The target was a bacterial aminoglycoside nucleotidyltransferase.

Target sequence: MKSEDVLQIVTWLERAEIPVWLDGGWGVDALLSQQTRSHSDLDLVVRLEDAGQIEQTLAIYQFAIILNELPTRFVMKDANCRSVDFHTVQQDSSGQLIQVLQDGSPFHYPQDSLAGQGRIDSNVISCITPEAQMLCHTGYNPQAKDIHDVRLLQQYFNLPLPEEYVGVVTGSE

Starting nanobody, numbered sequentially along the chain: QLQLVESGGGLVQAGGSMRLSCAASRNVVNQQVGWHRQAPGKQRELVAKIVGRSTYYADSVKGRFTISRDNTKNTVYLQMNSLKVEDTAVYYCAAIVFRGGRAYWGQGTQVTVSS

A model of the two together, with the target as the first chain:
């Protein structure tokens, strides 16, 4: 997934009036305004209510759903193996932003998590916030890419490390 | 594959206490582990969840139930105090990889609270 692929996909969705927020590795690099590593796919946060329109919009460009785990998420892929992982969000009964996980439990986003801004090349793009990014790196066993991203989030945004990263990040080159 | 086995259920009188255990077949220290329950004729509901050091509780059990983890035994506990008849249900342990990972479920353990 190249930076021009990211911009193209986001442009298609935004022209359809579908708001999207960069998440995952591309989201971290966008917040830093530089590409810090290669990325195999694109992660986007989207509203659950837009899932049908997202499918219809990207079908025009030969994307198809290859994984449906709604309401949690879905994955679309095109003929060139460009893969987009859509994480859905919705408001709960108290107005808090959540993602419903595969066990039916809510993941609670911090307040203002959709207010992030970053850059891909020279283009301003909506992102989840650095605080939301750090939280989204918790709850699973970290891989090398996660350690890389968490180190950068701590360094550039002065964020405290999650417990599962203490002692792992501080050993960097 | 991850396997989860619940234990510690049984019969208890209202006002009593009970501790449920969820034994995992491998380390789950970085996994989201939750307790769910299903009463007869009702949908399964989340009771408590632990993610790292963070915990979540359903309003119906706040202040009465405590979720905890022993990483040396790969075990997650649900301490249930001040039990009520409405806490009667089959209790299930679940572990999930965050944000679109697969959920792994145990077989369930029956908790019956008598008046």
């Amino acid at each position: 997934m190249k930076s021009e692929d990211v911009l193209q996909i986001v442009t298609w969705l935004e022209r359809a009036e579908i708001p999207v927020w960069l998440d995952g590795g591309w989201g971290v690099d966008a917040l830093l305004s530089q590409q810090t590593r290669s990325h195999s796919d694109l992660d986007l946060v989207v509203r659950l209510e837009d899932a049908g329109q997202i499918e219809q919009t990207l079908a025009i460009y030969q994307f198809a759903i290859i994984l449906n785990e709604l309401p949690t998420r879905f994955v679309m892929k095109d003929a060139n193996c460009r893969s987009v992982d859509f994480h859905t969000v919705q408001q709960d009964s108290s107005g808090q932003l959540i993602q419903v996980l595969q066990d039916g439990s809510p993941f609670h986003y911090p307040q203002d998590s959709l207010a992030g801004q970053g850059r891909i090349d020279s283009n301003v793009i909506s992102c989840i916030t650095p605080e939301a990014q750090m939280l989204c790196h918790t709850g699973y066993n970290p891989q090398a890419k996660d350690i890389h991203d968490v180190r950068l989030l701590q360094q550039y945004f002065n964020l405290p490390l999650p417990e599962e990263y203490v002692g792992v990040v501080t050993g960097s080159e | 594959q991850l396997q989860l086995v619940e234990s510690g259920g049984g019969l208890v009188q209202a006002g009593g206490s009970m501790r449920l255990s969820c034994a995992a077949s491998r380390n789950v220290v970085n996994q989201q582990v939750g307790w769910h329950r299903q009463a007869p004729g009702k949908q399964r509901e989340l009771v408590a969840k632990i993610v790292g050091r963070s915990t979540y509780y359903a309003d119906s059990v706040k202040g009465r139930f405590t979720i905890s983890r022993d990483n040396t035994k790969n075990t997650v506990y649900l301490q249930m105090n001040s039990l009520k008849v409405e806490d009667t249900a089959v209790y299930y342990c679940a572990a999930i990889v965050f944000r679109g990972g697969r959920a792994y479920w145990g077989q369930g353990t029956q908790v019956t609270v008598s008046s």

Every structure and outcome here reflects how a prediction model saw the interface, and none comes from a laboratory measurement.

Here is what mutating glutamine 31 to tyrosine did to the starting binder: it lowered predicted affinity. This CDR1 glutamine had only grazed the target's Gly139 and Asn141. The variant could not be placed reliably, so its contacts offered no explanation, and the starting design remained the reference.

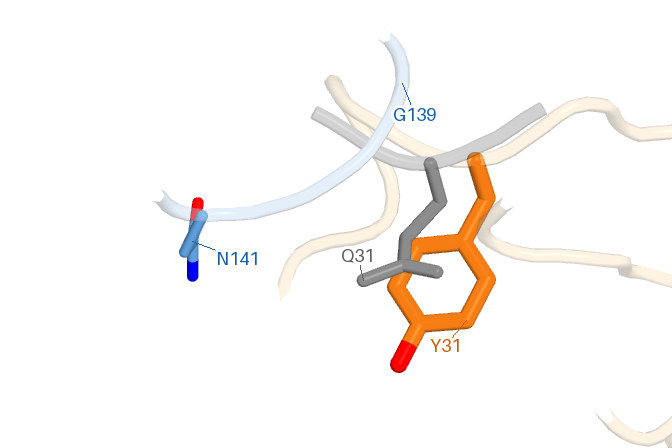
Glutamine 31 (gray) to tyrosine (orange), with the target's Gly139 and Asn141 in blue. Throughout, dashed lines are the polar contacts of just the one model drawn; the discussion ignores those that don't recur across predictions.

Arginine 99 to glutamate and glycine 101 to serine, together in CDR3, sent predicted binding down against the reference. Arg99 had formed a salt bridge with the target's Asp23, hydrogen-bonded to His87 and rested against Cys136, while Gly101 brushed the target's Gln102. No dependable pose emerged. Reversing the charge beside an aspartate was a plausible cause, though the mutations were not separated.

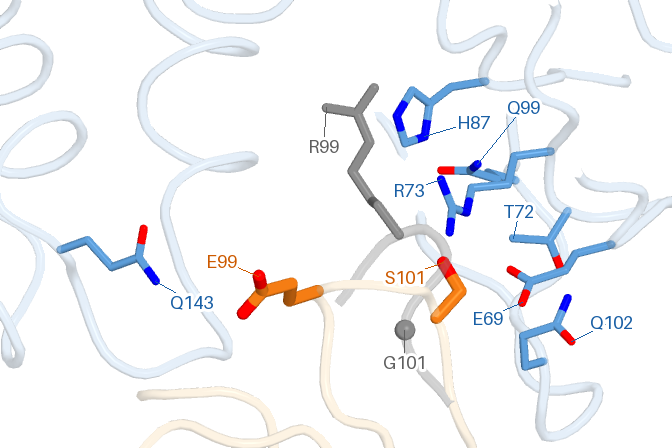
Arginine 99 to glutamate and glycine 101 to serine, overlaid on the earlier pose near the target's Arg73, His87 and Gln102.

As far as predicted binding went, glutamine 32 to serine was detrimental. This CDR1 glutamine had made only glancing contact with the target's Leu101 and Gly139. A shorter side chain may have lost even that, but the variant's placement was uncertain.

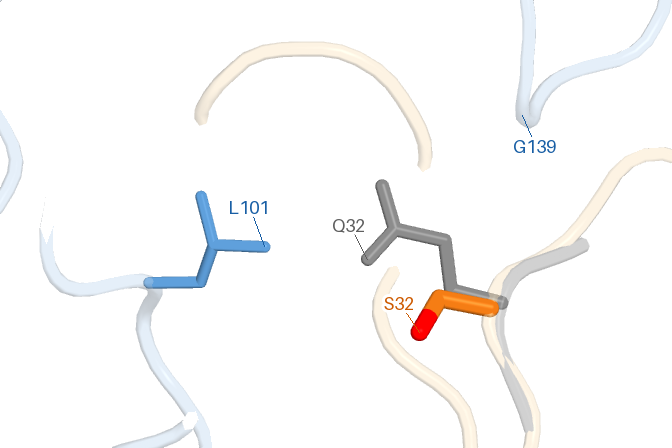
Glutamine 32 to serine, overlaid on the earlier pose beside the target's Leu101 and Gly139.

Mutating glycine 100 to glutamine kept predicted affinity about the same. The glycine backbone had hydrogen-bonded to the target's Arg73, whereas glutamine lay against Arg73 and His87 and hydrogen-bonded to the latter. The pose shifted: the binder's Asn27 and Val29 reached the target's Glu163 and its Gln32 met Phe107, but its Asn30 lost hydrogen bonds to Tyr140 and Asn141. Gains and losses apparently cancelled, and glycine stayed.

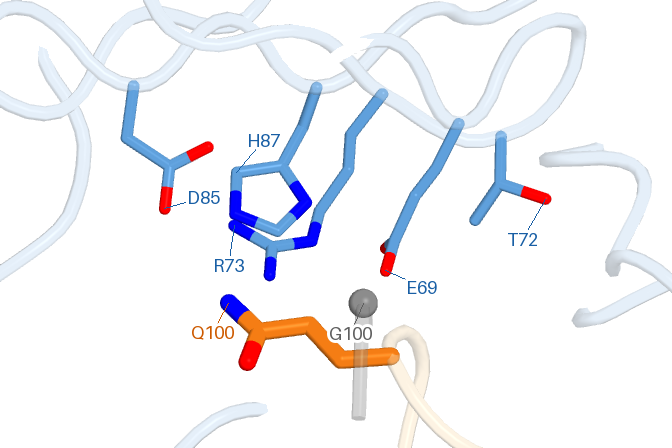
Glycine 100 to glutamine, near the target's Arg73, Asp85 and His87.

With glycine 100 to arginine on the binder, computed binding fell below the reference. Glycine's backbone bond to the target's Arg73 gave way to an unresolved pose. Repulsion between the two arginines was one possible reason, since uncharged glutamine had been tolerated.

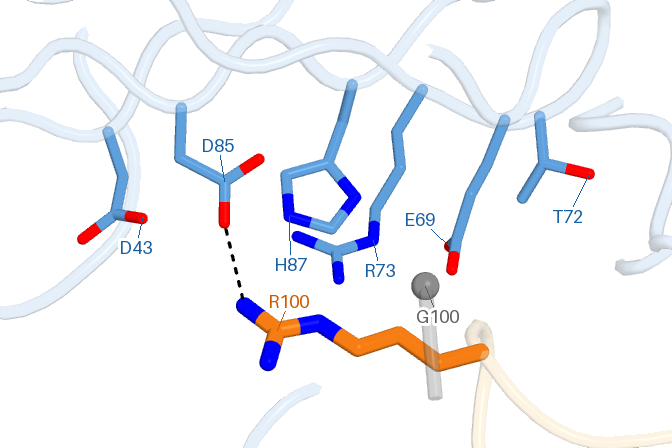
Glycine 100 to arginine, near the target's Glu69, Arg73 and His87.

For modelled binding, pairing glutamine 31 to leucine with alanine 103 to threonine was harmful. Gln31 had been marginal, while Ala103 in CDR3 had nestled against the target's Gln102 and Asp103. Branched threonine might have crowded that spot, but the pose was unreliable and neither mutation was tested alone.

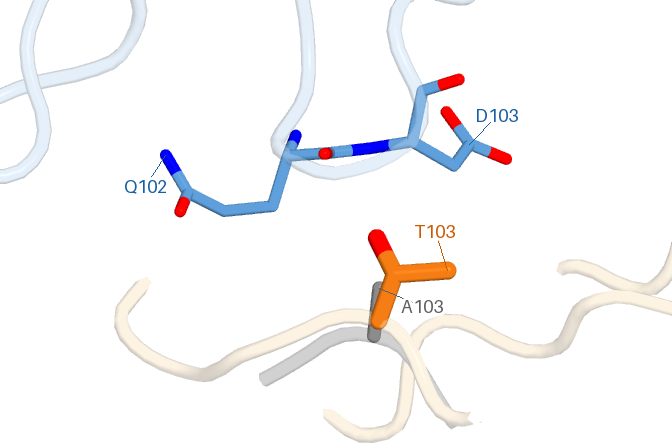
Alanine 103 to threonine, overlaid on the earlier pose beside the target's Gln102 and Asp103.

The next step, isoleucine 96 to lysine, reduced predicted affinity. This CDR3 isoleucine had leaned on the target's Leu101 and Asp103. Although lysine can pair with aspartate, the model found no convincing arrangement, suggesting that nonpolar packing mattered more here than a matching charge.

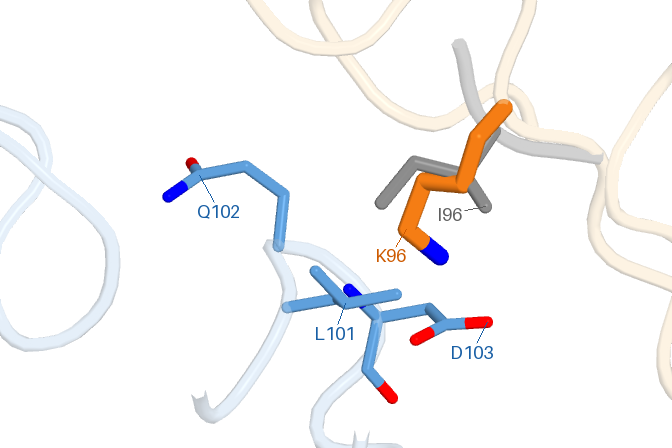
Isoleucine 96 to lysine, overlaid on the earlier pose beside the target's Leu101, Gln102 and Asp103.

Alanine 94 to arginine left expected binding below the reference. At the base of CDR3, alanine had scarcely reached the target's Asp103, and the variant had no trustworthy pose. There may have been too little room for arginine.

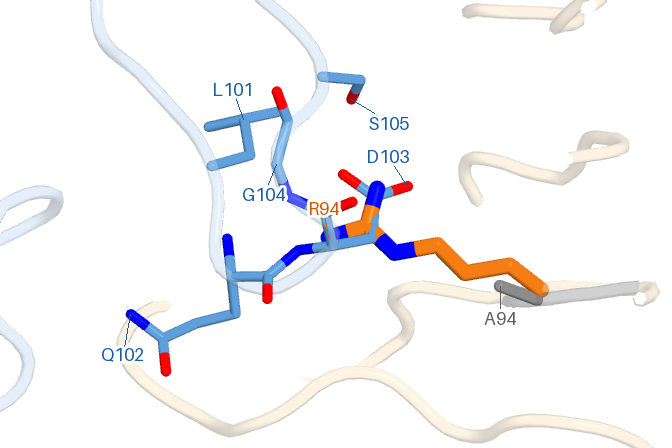
Alanine 94 to arginine, overlaid on the earlier pose along the target's Leu101 to Ser105.

As for predicted binding, glycine 52 to arginine with valine 97 to glutamate was beneficial. In CDR2, Gly52 had lacked a steady partner, whereas arginine hydrogen-bonded to the target's Thr138 and formed a salt bridge with Glu164. In CDR3, Glu97 settled against the target's Tyr140, which valine had only skimmed, while the binder's Phe98 lost its contact there. The binder's Lys49 also gained a salt bridge to Asp103. Better charge pairing was a reasonable explanation, but neither mutation could claim it alone. Both entered the new reference.

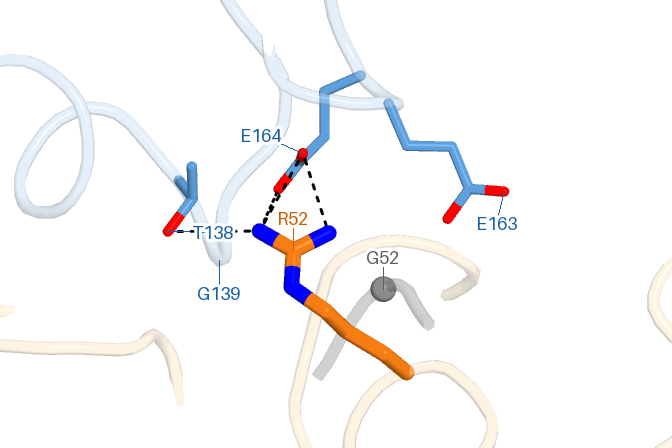
Glycine 52 to arginine, with the target's Thr138, Glu163 and Glu164.

Here is what arginine 99 to phenylalanine did: it lowered predicted affinity sharply. Arginine had combined polar bonds to the target's Asp23 and His87 with packing against its Gln99, Phe107 and Cys136. The variant could not be positioned with confidence. An aromatic ring offers surface but cannot replace those bonds, which probably explained the loss.

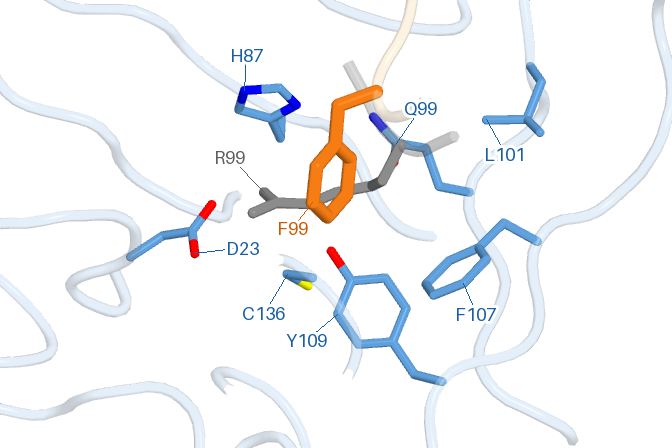
Arginine 99 to phenylalanine, among the target's Asp23, His87, Phe107 and Cys136.

Glycine 100 to glutamate left computed binding flat against the reference. The backbone hydrogen bond to the target's Arg73 dwindled to a faint contact, and the binder's Gly101 lost its bond to Gln102. The opposite charges produced no salt bridge, and the mutation was not kept.

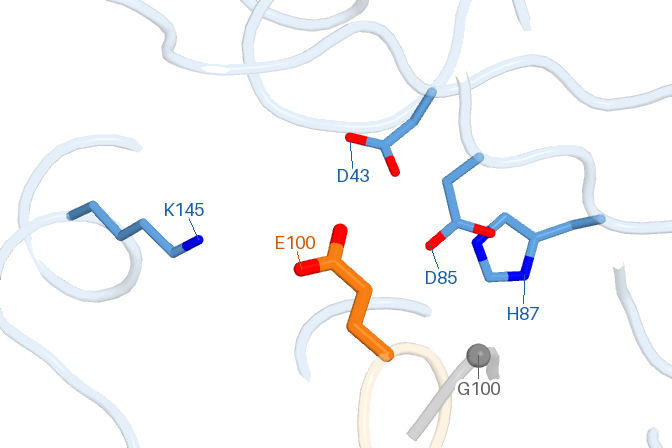
Glycine 100 to glutamate, with the old binder overlaid on the new pose near the target's Asp43, Asp85, His87 and Lys145.

In terms of predicted binding, glycine 100 to glutamine was neutral on this reference too. The backbone bond to the target's Arg73 survived, although the binder's Gly101 again let go of Gln102. The side chain seemed to add nothing, and glycine remained.

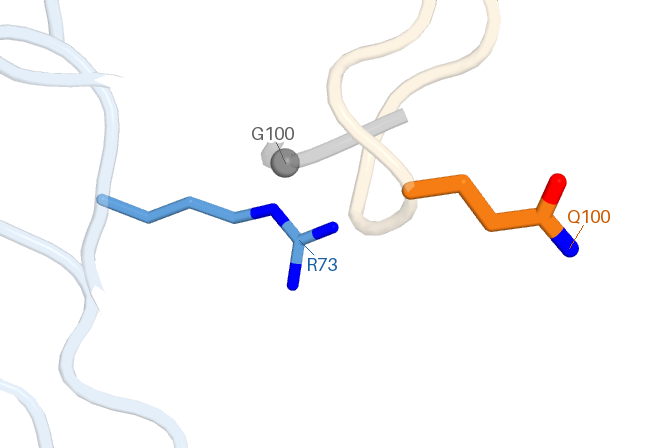
Glycine 100 to glutamine, with the old binder overlaid on the new pose beside the target's Arg73.

Mutating glutamine 32 to tryptophan raised predicted affinity. Glutamine had hovered at the edge of the target's Leu101, Asp103 and Ser105, while tryptophan packed against Phe107. The binder's Leu46 and Lys49 also closed on Ser105, though Lys49 gave up its salt bridge and Glu97 its contact with the target's Tyr140. A large aromatic ring plausibly filled space that glutamine and serine could not. Trp32 joined the reference.

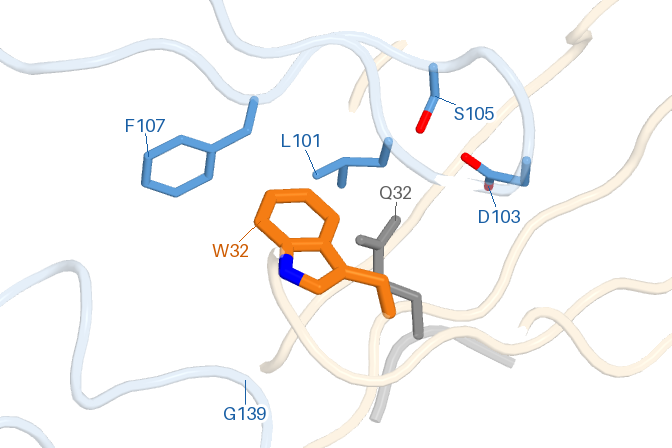
Glutamine 32 to tryptophan, with the target's Leu101, Ser105 and Phe107.

With arginine 52 returned to glycine, modelled binding stayed roughly level with the reference. Arginine had by then lain against the target's Glu163 and Glu164, forming a salt bridge with Glu163, which glycine hardly reached. The contacts did not explain why this loss cost so little, and the result cautioned against crediting Arg52 alone for the earlier gain. The reference kept arginine.

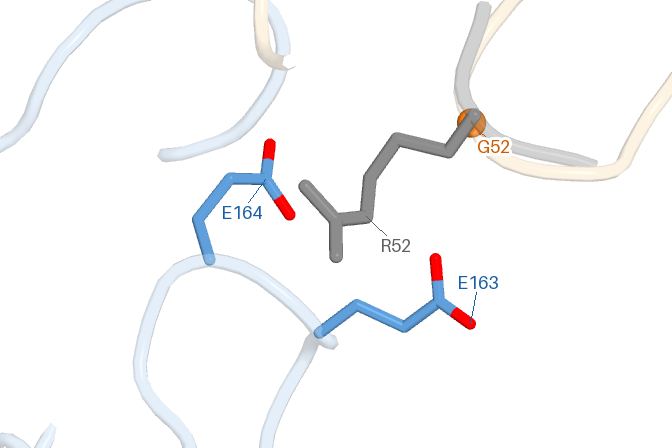
Arginine 52 to glycine, beside the target's Glu163 and Glu164.

As far as expected binding went, asparagine 30 to tyrosine was detrimental. This CDR1 asparagine had made a backbone-to-backbone hydrogen bond with the target's Tyr140, hydrogen-bonded to Asn141 and touched Glu164. Tyrosine retained only the Glu164 contact, suggesting that its bulk disrupted a close polar fit with the target loop.

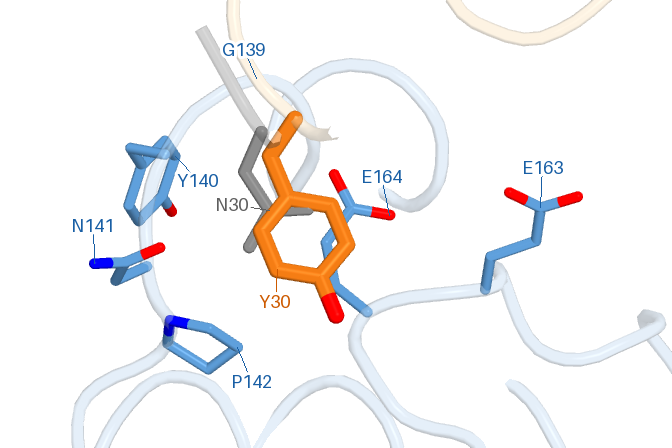
Asparagine 30 to tyrosine, with the target's Tyr140, Asn141 and Glu164.

Here is what serine 54 to arginine did: it raised predicted affinity greatly. Serine had made no lasting contact from CDR2, but arginine lay along the target's Thr138 and formed salt bridges with the helical residues Glu163 and Glu164. The backbones of the binder's Gly100 and Gly101 also bonded to Gln102, while its Arg52 lost a salt bridge and its Trp32 left Phe107. A long, positive side chain apparently suited this acidic patch well enough to outweigh those losses. Arg54 was carried forward.

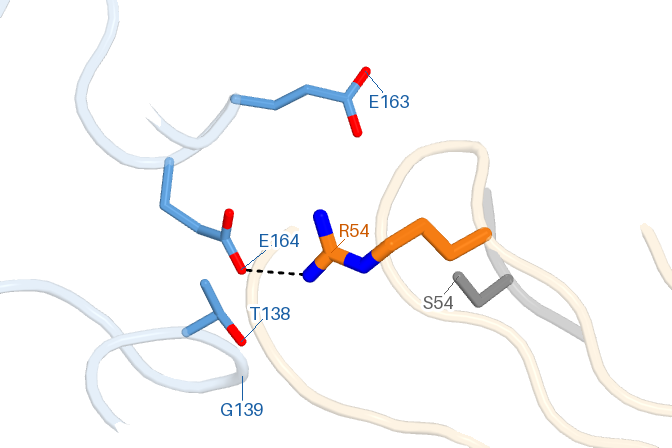
Serine 54 to arginine, with the target's Thr138, Glu163 and Glu164.

Phenylalanine 98 to tyrosine with arginine 99 to leucine put predicted binding far below the reference. Tyr98 preserved packing against the target's Tyr140 and added a hydrogen bond to Arg73. Leu99 touched the target's Leu101, Phe107 and Cys136, but lacked arginine's salt bridge to Asp23 and hydrogen bonds to His87, Gln99 and Tyr109. The neighboring glycines also released the target's Gln102. Losing Arg99 was the likelier cause, given the result with phenylalanine at that position, although Tyr98 was never tested alone.

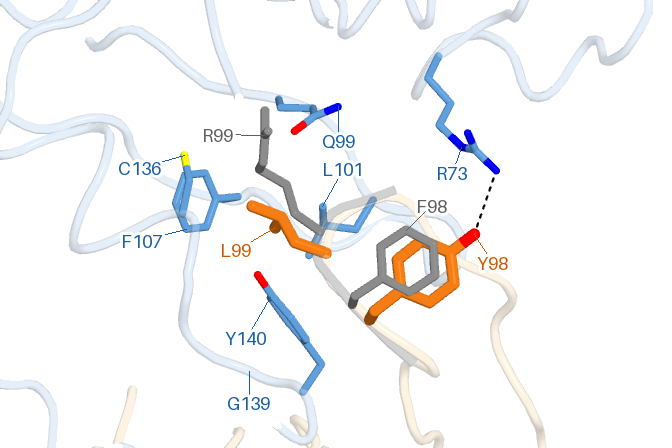
Arginine 99 to leucine and phenylalanine 98 to tyrosine, with the target's Arg73, Phe107, Cys136 and Tyr140.

The best design carried Trp32, Arg52, Arg54 and Glu97. Its interface was modelled with confidence, and its predicted binding was far better than that of the start.

Final sequence: QLQLVESGGGLVQAGGSMRLSCAASRNVVNQWVGWHRQAPGKQRELVAKIVRRRTYYADSVKGRFTISRDNTKNTVYLQMNSLKVEDTAVYYCAAIEFRGGRAYWGQGTQVTVSS

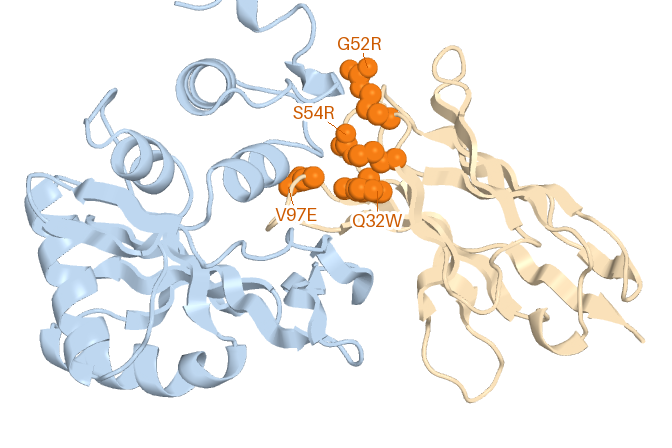
The final complex, with the target in pale blue, the binder in pale orange and side chains that differ from the start as orange spheres.

The predictions favored arginine at binder position 99, pairing with the target's Asp23 amid polar neighbors, and arginine at 54, joining the binder's Arg53 against the target's acidic Glu163 and Glu164 patch. Arg52 appeared dispensable when tested, and the contribution of Glu97 was never isolated. In CDR1, they favored a compact, polar asparagine at 30 against the target's Tyr140 and Asn141, and a large aromatic at 32, even though its contact with the target's Phe107 did not persist. Around the target's Asp103, they supported keeping the binder's nonpolar Ala94 and Ile96, with Ala103 and the framework's His36 and Trp105 completing that surface. Binder position 100 tolerated glutamine or glutamate without gain. The predictions argued against replacing Arg99, placing tyrosine at 30 or 31, shrinking 32 to serine, or adding positive charge at 94, 96 or 100.